# Mutating a minibinder against YsnE

The binder covers a surface of the putative N-acetyltransferase YsnE that is assembled from helices, strands and loops, with hydrophobic side chains lying among polar and charged ones. Every complex described here is a model, and every binding outcome is computed from such models rather than measured.

Target sequence: MPARATDTPYRIIPADPKGPDATALLSASHALMQSLFPPEDNFFLDIDALCAPDIRFFVAMEGTTCLGTGALALRDGYGEVKSMFVDEVARGRGMADAILRRIEGEARSLGLAALKLETGNVLHAAHRLYARHGFTPCGPFGDYPNSPSSIFMEKAL

Starting binder, 89 residues: MSFKEKVEKALREKFEDEELYEIGLSAFKEFLKEELGIDYGDELGEDQEIVVSALKMNLEMMNDGETIEDVLEKVYKFFKQVKSGEAFR

A model of the two together, with the target as the first chain:
């Protein structure tokens, strides 16, 4: 017998970072990062920066509820994964995977050769997410310092 | 370096007074067992890496009025948030 028809748990859609639902999630994510890490270890884009034309910003919706974010920042020769966040109530249900697949699809549609990202060296759940999507360790890129609190990962597209 | 060595180094760098160091280490061991359920030993697994990173960071930012217990409360919060998988950076 086939499994029950998939619950349609998420729509991953382009969104305005200044929309009220997106702003609430981004503010919560930024407050969390600021509470956990000193300023020199935080590299998140503020909301105004996420509105720039080089940013493709997405939200994850479950019904009418906005429960996650993610962004693709267009860089010189690659795309950077930014602003990944999933609300606690949605964790463990594949939402981060869905957001990341949407970002990868966008990067491929734009003809980008690679995705790259920075994340905290102890954020092991993030490391596992990116690894199962085919990201592998790399060196610092762009203007990132070679900080011991950071790891860098990349994926050829 | 082992987990124990990293912890002891961080505490010695913060607490040059031997009595304060011993108080700090004793408080940390109790905290580790009672609040996190982590053994104080040589293994440097994922949980130990999170704890060491948080301990080092919060000892470095420790203000004159704070106690080791204040630091350990911050370590607890950091550990729980990182383990929840909510923290993406």
């Amino acid at each position: 017998m086939p499994a029950r028809a998939t619950d349609t748990p998420y729509r991953i859609i382009p969104a305005d970072p200044k929309g009220p639902d997106a702003t609430a999630l981004l503010s919560a994510s930024h407050a969390l990062m600021q509470s956990l890490f000193p300023p020199e270890d935080n590299f998140f884009l503020d909301i105004d920066a996420l509105c720039a034309p080089d940013i493709r910003f997405f939200v994850a919706m479950e019904g009418t509820t906005c429960l996650g974010t993610g962004a693709l920042a267009l860089r010189d020769g690659y795309g950077e994964v930014k602003s990944m966040f999933v609300d606690e109530v949605a964790r463990g249900r594949g939402m981060a995977d869905a957001i990341l697949r949407r970002i990868e699809g966008e990067a491929r549609s734009l003809g980008l050769a690679a995705l790259k990202l920075e994340t905290g060296n102890v954020l092991h759940a993030a490391h596992r997410l990116y690894a199962r999507h085919g990201f592998t360790p790399c060196g610092p890129f762009g203007d990132y310092p070679n900080s011991p609190s950071s790891i860098f990962m990349e994926k050829a597209l | 370096m082992s987990f124990k060595e990293k912890v002891e180094k961080a505490l010695r760098e913060k607490f040059e007074d031997e009595e304060l160091y011993e108080i700090g280490l004793s408080a940390f061991k109790e905290f580790l067992k009672e609040e996190l359920g982590i053994d104080y030993g040589d293994e440097l697994g994922e949980d130990q890496e999170i704890v060491v990173s948080a301990l080092k960071m919060n000892l470095e930012m420790m203000n004159d009025g704070e106690t080791i217990e204040d630091v350990l409360e911050k370590v607890y919060k950091f550990f729980k948030q990182v383990k929840s998988g909510e923290a993406f950076r």

Each variant is built on, and compared with, the best design so far, called the parent. Mutations are always in the binder.

## I50Y

I50Y, in helix 3, gives a much poorer predicted binder. Ile50 rests against the target's His124, whereas the tyrosine variant has no reliable modelled position. The larger ring may not fit here.

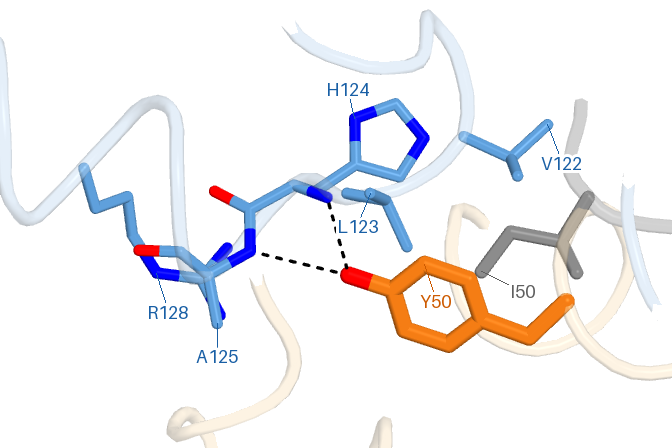
I50Y, with the old side chain gray, the new one orange, and target residues including Val122 and His124 blue. Only one of the repeated predictions is pictured each time, with dashes for its possible hydrogen bonds; some don't hold up in repeat predictions, and the text doesn't count them.

## F88W

With F88W, in the C-terminal loop, predicted affinity is much lower. Phe88 lies against the target's Met84, Ala126 and Leu129. Tryptophan is plausibly too bulky, though the model is too uncertain to assign it contacts.

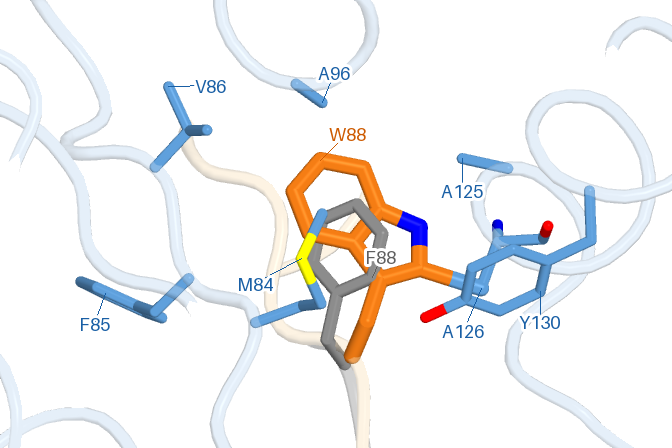
F88W near target residues Met84, Ala126 and Tyr130.

## E46R

E46R, in helix 3, sharply lowers predicted affinity. Glu46 touches the target's His124 and forms a salt bridge with its Arg128. No dependable complex emerges with arginine, which would presumably turn that attraction into repulsion.

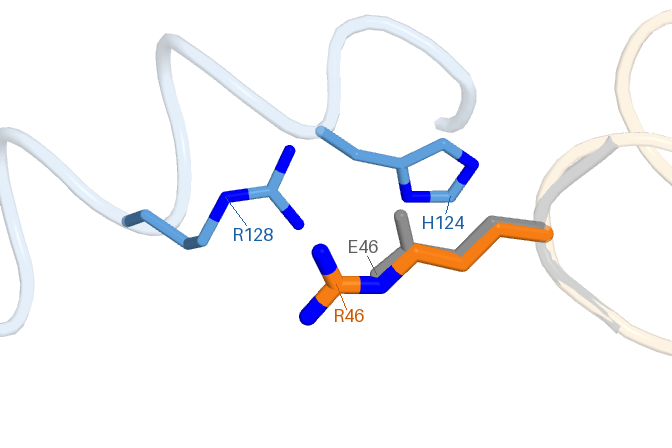
E46R overlaid on the parent's pose, beside target residues His124 and Arg128.

## E46G

The E46G variant is a poorer predicted binder. Its placement is uncertain, but glycine has no side chain to offer the target's His124 or Arg128. It also adds no repelling charge, which may help explain why it costs less than arginine.

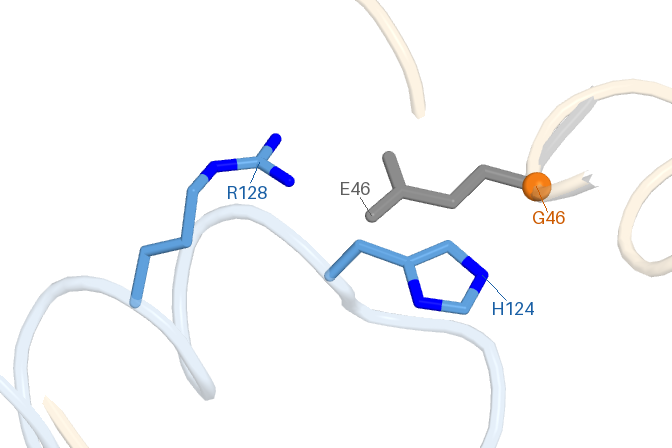
E46G overlaid on the parent's pose, with target residues His124 and Arg128.

## V82Y

Predicted affinity falls steeply with V82Y, in helix 4. Val82 contacts the target's Leu123, and the variant cannot be placed reliably. An aromatic ring may need more room than this contact allows.

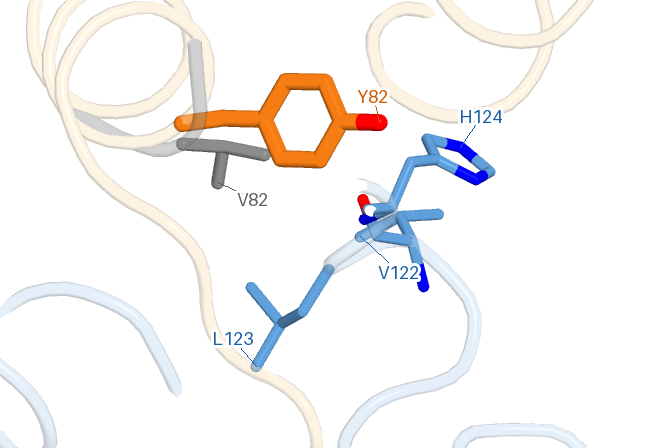
V82Y superimposed on the parent's pose, near target residues Val122, Leu123 and His124.

## S84W

S84W, at the end of helix 4, lowers predicted affinity. Ser84 hydrogen-bonds to the target's Arg91 through both backbone and side chain. Tryptophan's contacts are unresolved, but losing the small hydroxyl is a likely cost.

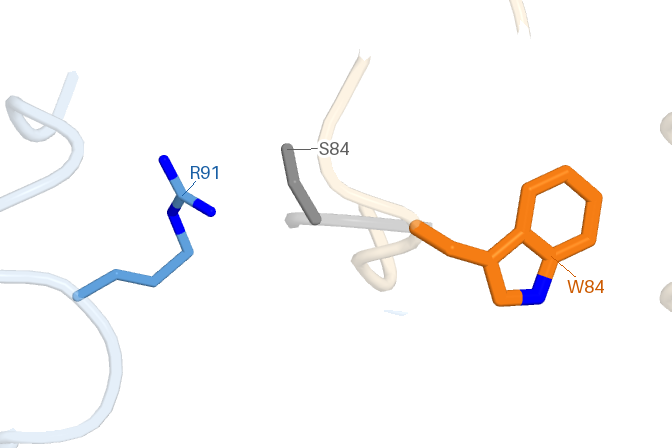
S84W superimposed on the parent's pose, beside the target's Arg91.

## E49R/F88L

E49R/F88L makes a much poorer predicted binder. In the parent, Glu49 in helix 3 hydrogen-bonds to the target's His124, while Phe88 meets its Met84, Ala126 and Leu129. The variant yields no trustworthy complex, and neither mutation can be blamed separately.

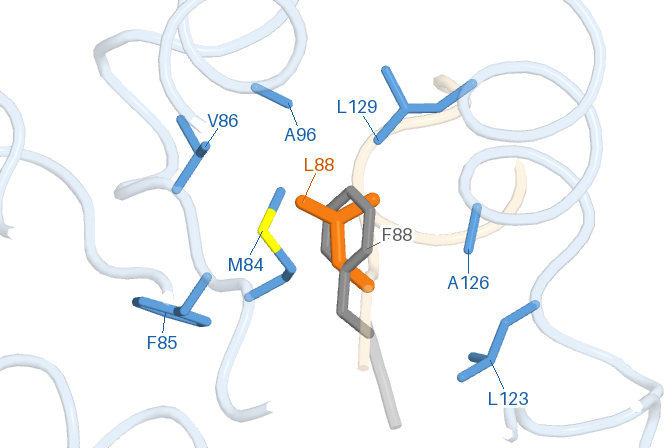
F88L among target residues including Met84, Ala126 and Leu129.

## F88T

F88T makes a better predicted binder. Phenylalanine offers only nonpolar contact with the target's Met84, Ala126 and Leu129. Threonine still touches Met84, reaches Tyr130, and hydrogen-bonds to the target backbone at Ser83 and Met84, while its own backbone also bonds with Met84. The site appears to reward a small side chain that can satisfy exposed backbone groups.

Nearby, the binder's Glu86 gains contact with the target's Ala96, and its Arg89 gains contact with the target's Asn42 and a backbone hydrogen bond with Phe44. This variant becomes the parent.

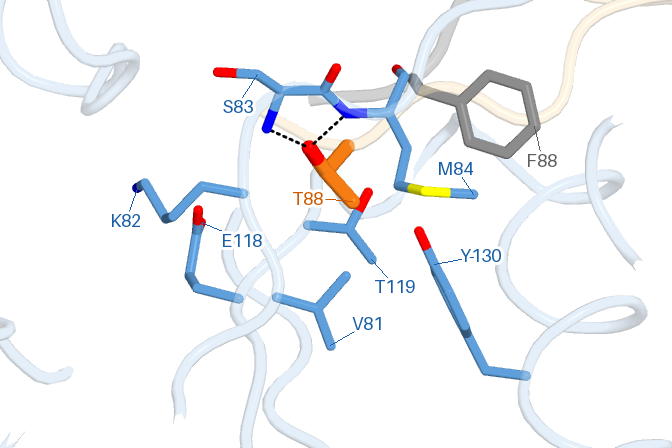
F88T with target residues including Ser83, Met84 and Tyr130.

## M57N/V82A

Predicted affinity is higher with M57N/V82A. Met57, in helix 3, lies along the target from Ser35 to Pro38, where a helix gives way to a loop. Asparagine keeps most of that contact and adds hydrogen bonds to the backbone of Gln34, Ser35 and Phe37. Helix ends often expose carbonyls, which suit an amide partner. The binder's Ser53 and Asn58 also gain hydrogen bonds, to the target's Leu36 and Ser35 respectively.

At binder position 82, alanine keeps valine's contact with the target's Leu36 but loses Leu123. The new hydrogen bonds could explain the gain, but neither mutation is tested alone. Both are carried forward.

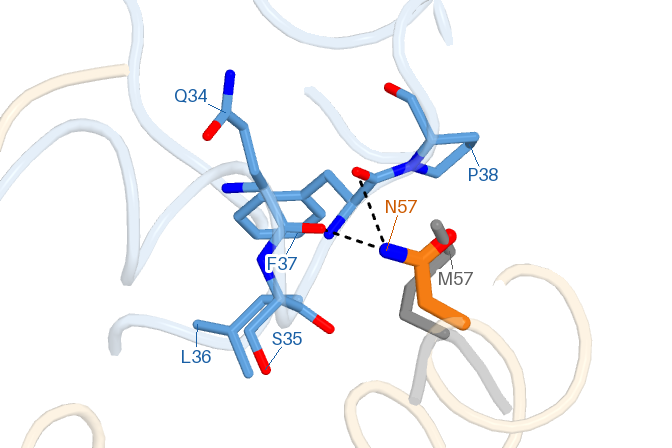
M57N alongside target residues Gln34 through Pro38.

## E46R/G85Q

E46R/G85Q is a much poorer predicted binder than the parent. Arg46 still touches the target's His124, but puts a positive charge beside Arg128 in place of the salt bridge. In the loop, Gly85 shares a backbone hydrogen bond with the target's Ala126. Gln85 loses it, instead contacting the target's Leu32, Phe85 and Arg91 and bonding to the Val86 backbone. Given the earlier result for E46R alone, the charge reversal may suffice to explain the loss.

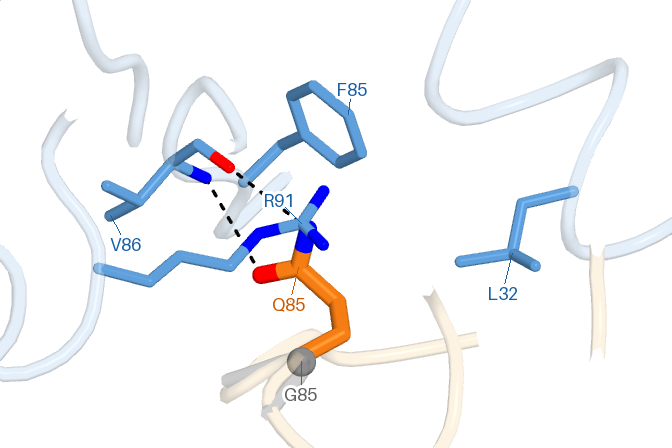
G85Q with target residues Leu32, Phe85, Val86 and Arg91.

## I50M/A82M

With I50M/A82M, predicted affinity is far lower. In the parent, Ile50 only grazes the target's Leu36 and Val122, and Ala82 sits against Leu36. The variant's binding geometry is uncertain. Crowding would fit the tyrosine results at both positions, but the effects of the methionines cannot be separated.

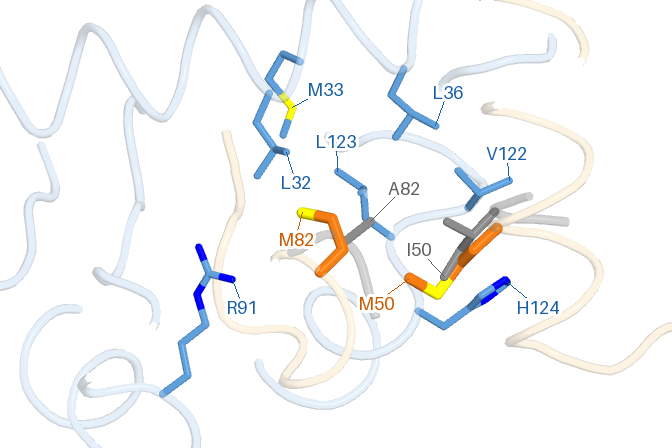
I50M and A82M near target residues including Leu36, Val122 and Leu123.

## N57F/R89F

N57F/R89F greatly lowers predicted affinity. Asn57 normally bonds to the target's helix end. Arg89, the binder's last residue, forms a salt bridge with the target's Glu118, hydrogen-bonds to Asp41, Ser149 and Ser150, and lies against Met33, Phe37 and Phe43. Phenylalanine cannot reproduce either side chain's polar interactions, so either mutation could be responsible. The variant has no convincing modelled complex.

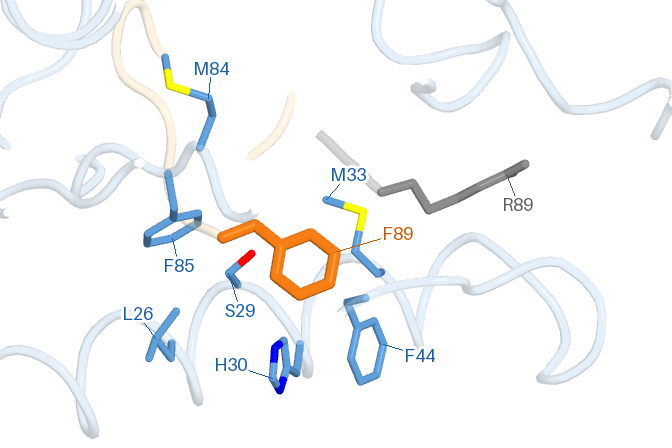
R89F overlaid on the parent's pose, near target residues including Met33, Phe44 and Met84.

## E46L

E46L yields a much poorer predicted binder. Leucine preserves contact with the target's His124 but loses the salt bridge to Arg128, and the binder's Arg89 loses touch with the target's Asn42. Together with arginine and glycine, this suggests that position 46 needs its negative charge.

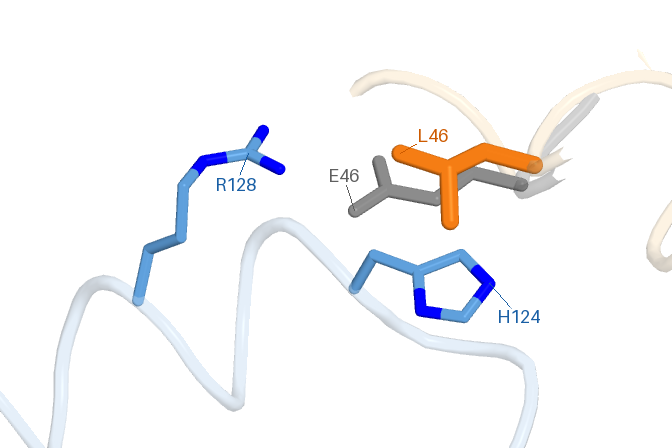
E46L beside target residues His124 and Arg128.

## S84E

Predicted affinity is lower with S84E. Serine touches and hydrogen-bonds to the target's Arg91, while glutamate only brushes Arg91 and Ala125 and forms no salt bridge. The binder's Arg89 also loses contact with the target's Asn42 and Thr119. A well-placed hydroxyl seems to be worth more here than an opposite charge.

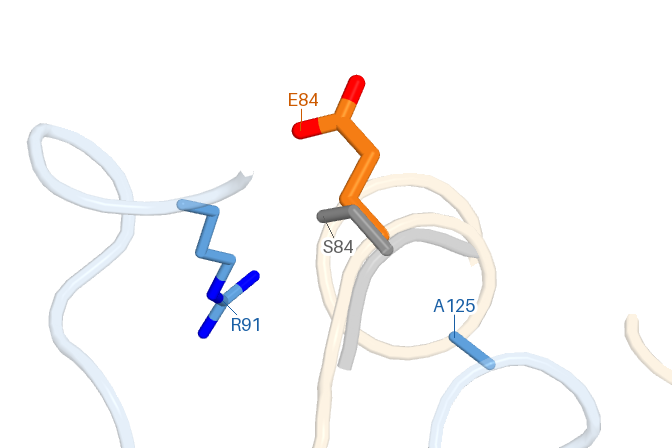
S84E with target residues Arg91 and Ala125.

## G85A

The G85A variant is a better predicted binder. Alanine keeps glycine's backbone hydrogen bond with the target's Ala126. The binder's Glu86 gains contact with the target's Leu129, while its Arg89 loses the target's Asn42. These shifts do not clearly explain the gain; alanine may help by limiting the loop's flexibility. The mutation is kept.

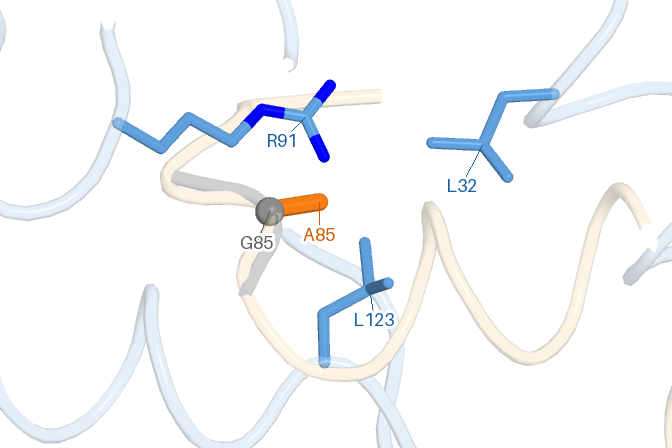
G85A near target residues Leu32, Arg91 and Leu123.

## M57N/V82A/G85A/F88T

The best design in the series carries M57N/V82A/G85A/F88T. Its predicted affinity is far higher than that of the start, and its interface is modelled with confidence.

Final sequence: MSFKEKVEKALREKFEDEELYEIGLSAFKEFLKEELGIDYGDELGEDQEIVVSALKNNLEMMNDGETIEDVLEKVYKFFKQAKSAEATR

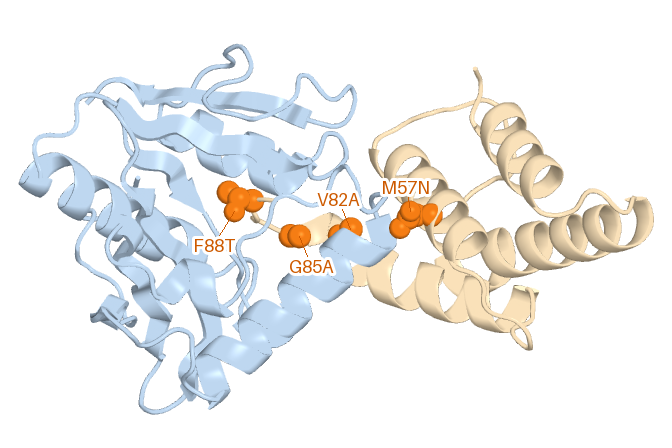
The whole final complex, with the target pale blue, the binder pale orange, and side chains that differ from the start as orange spheres.

## What YsnE wants from a binder

On binder helix 3, the predictions favor an acidic residue at 46, facing the target's Arg128, and keeping isoleucine at 50. They favor Asn57, an amide that bonds to the target's helix end, in combination with a small Ala82 on helix 4. Serine suits position 84, beside the target's Arg91.

In the binder's terminal loop, they favor alanine at 85 and threonine at 88, whose hydroxyl reaches the target backbone. Arg89 is extensively engaged around the target's Glu118 and looks worth keeping, although it is never mutated alone.

The predictions disfavor removing or reversing the charge at 46, replacing the hydroxyl at 84, and placing large aromatic side chains at 50, 82, 84 or 88.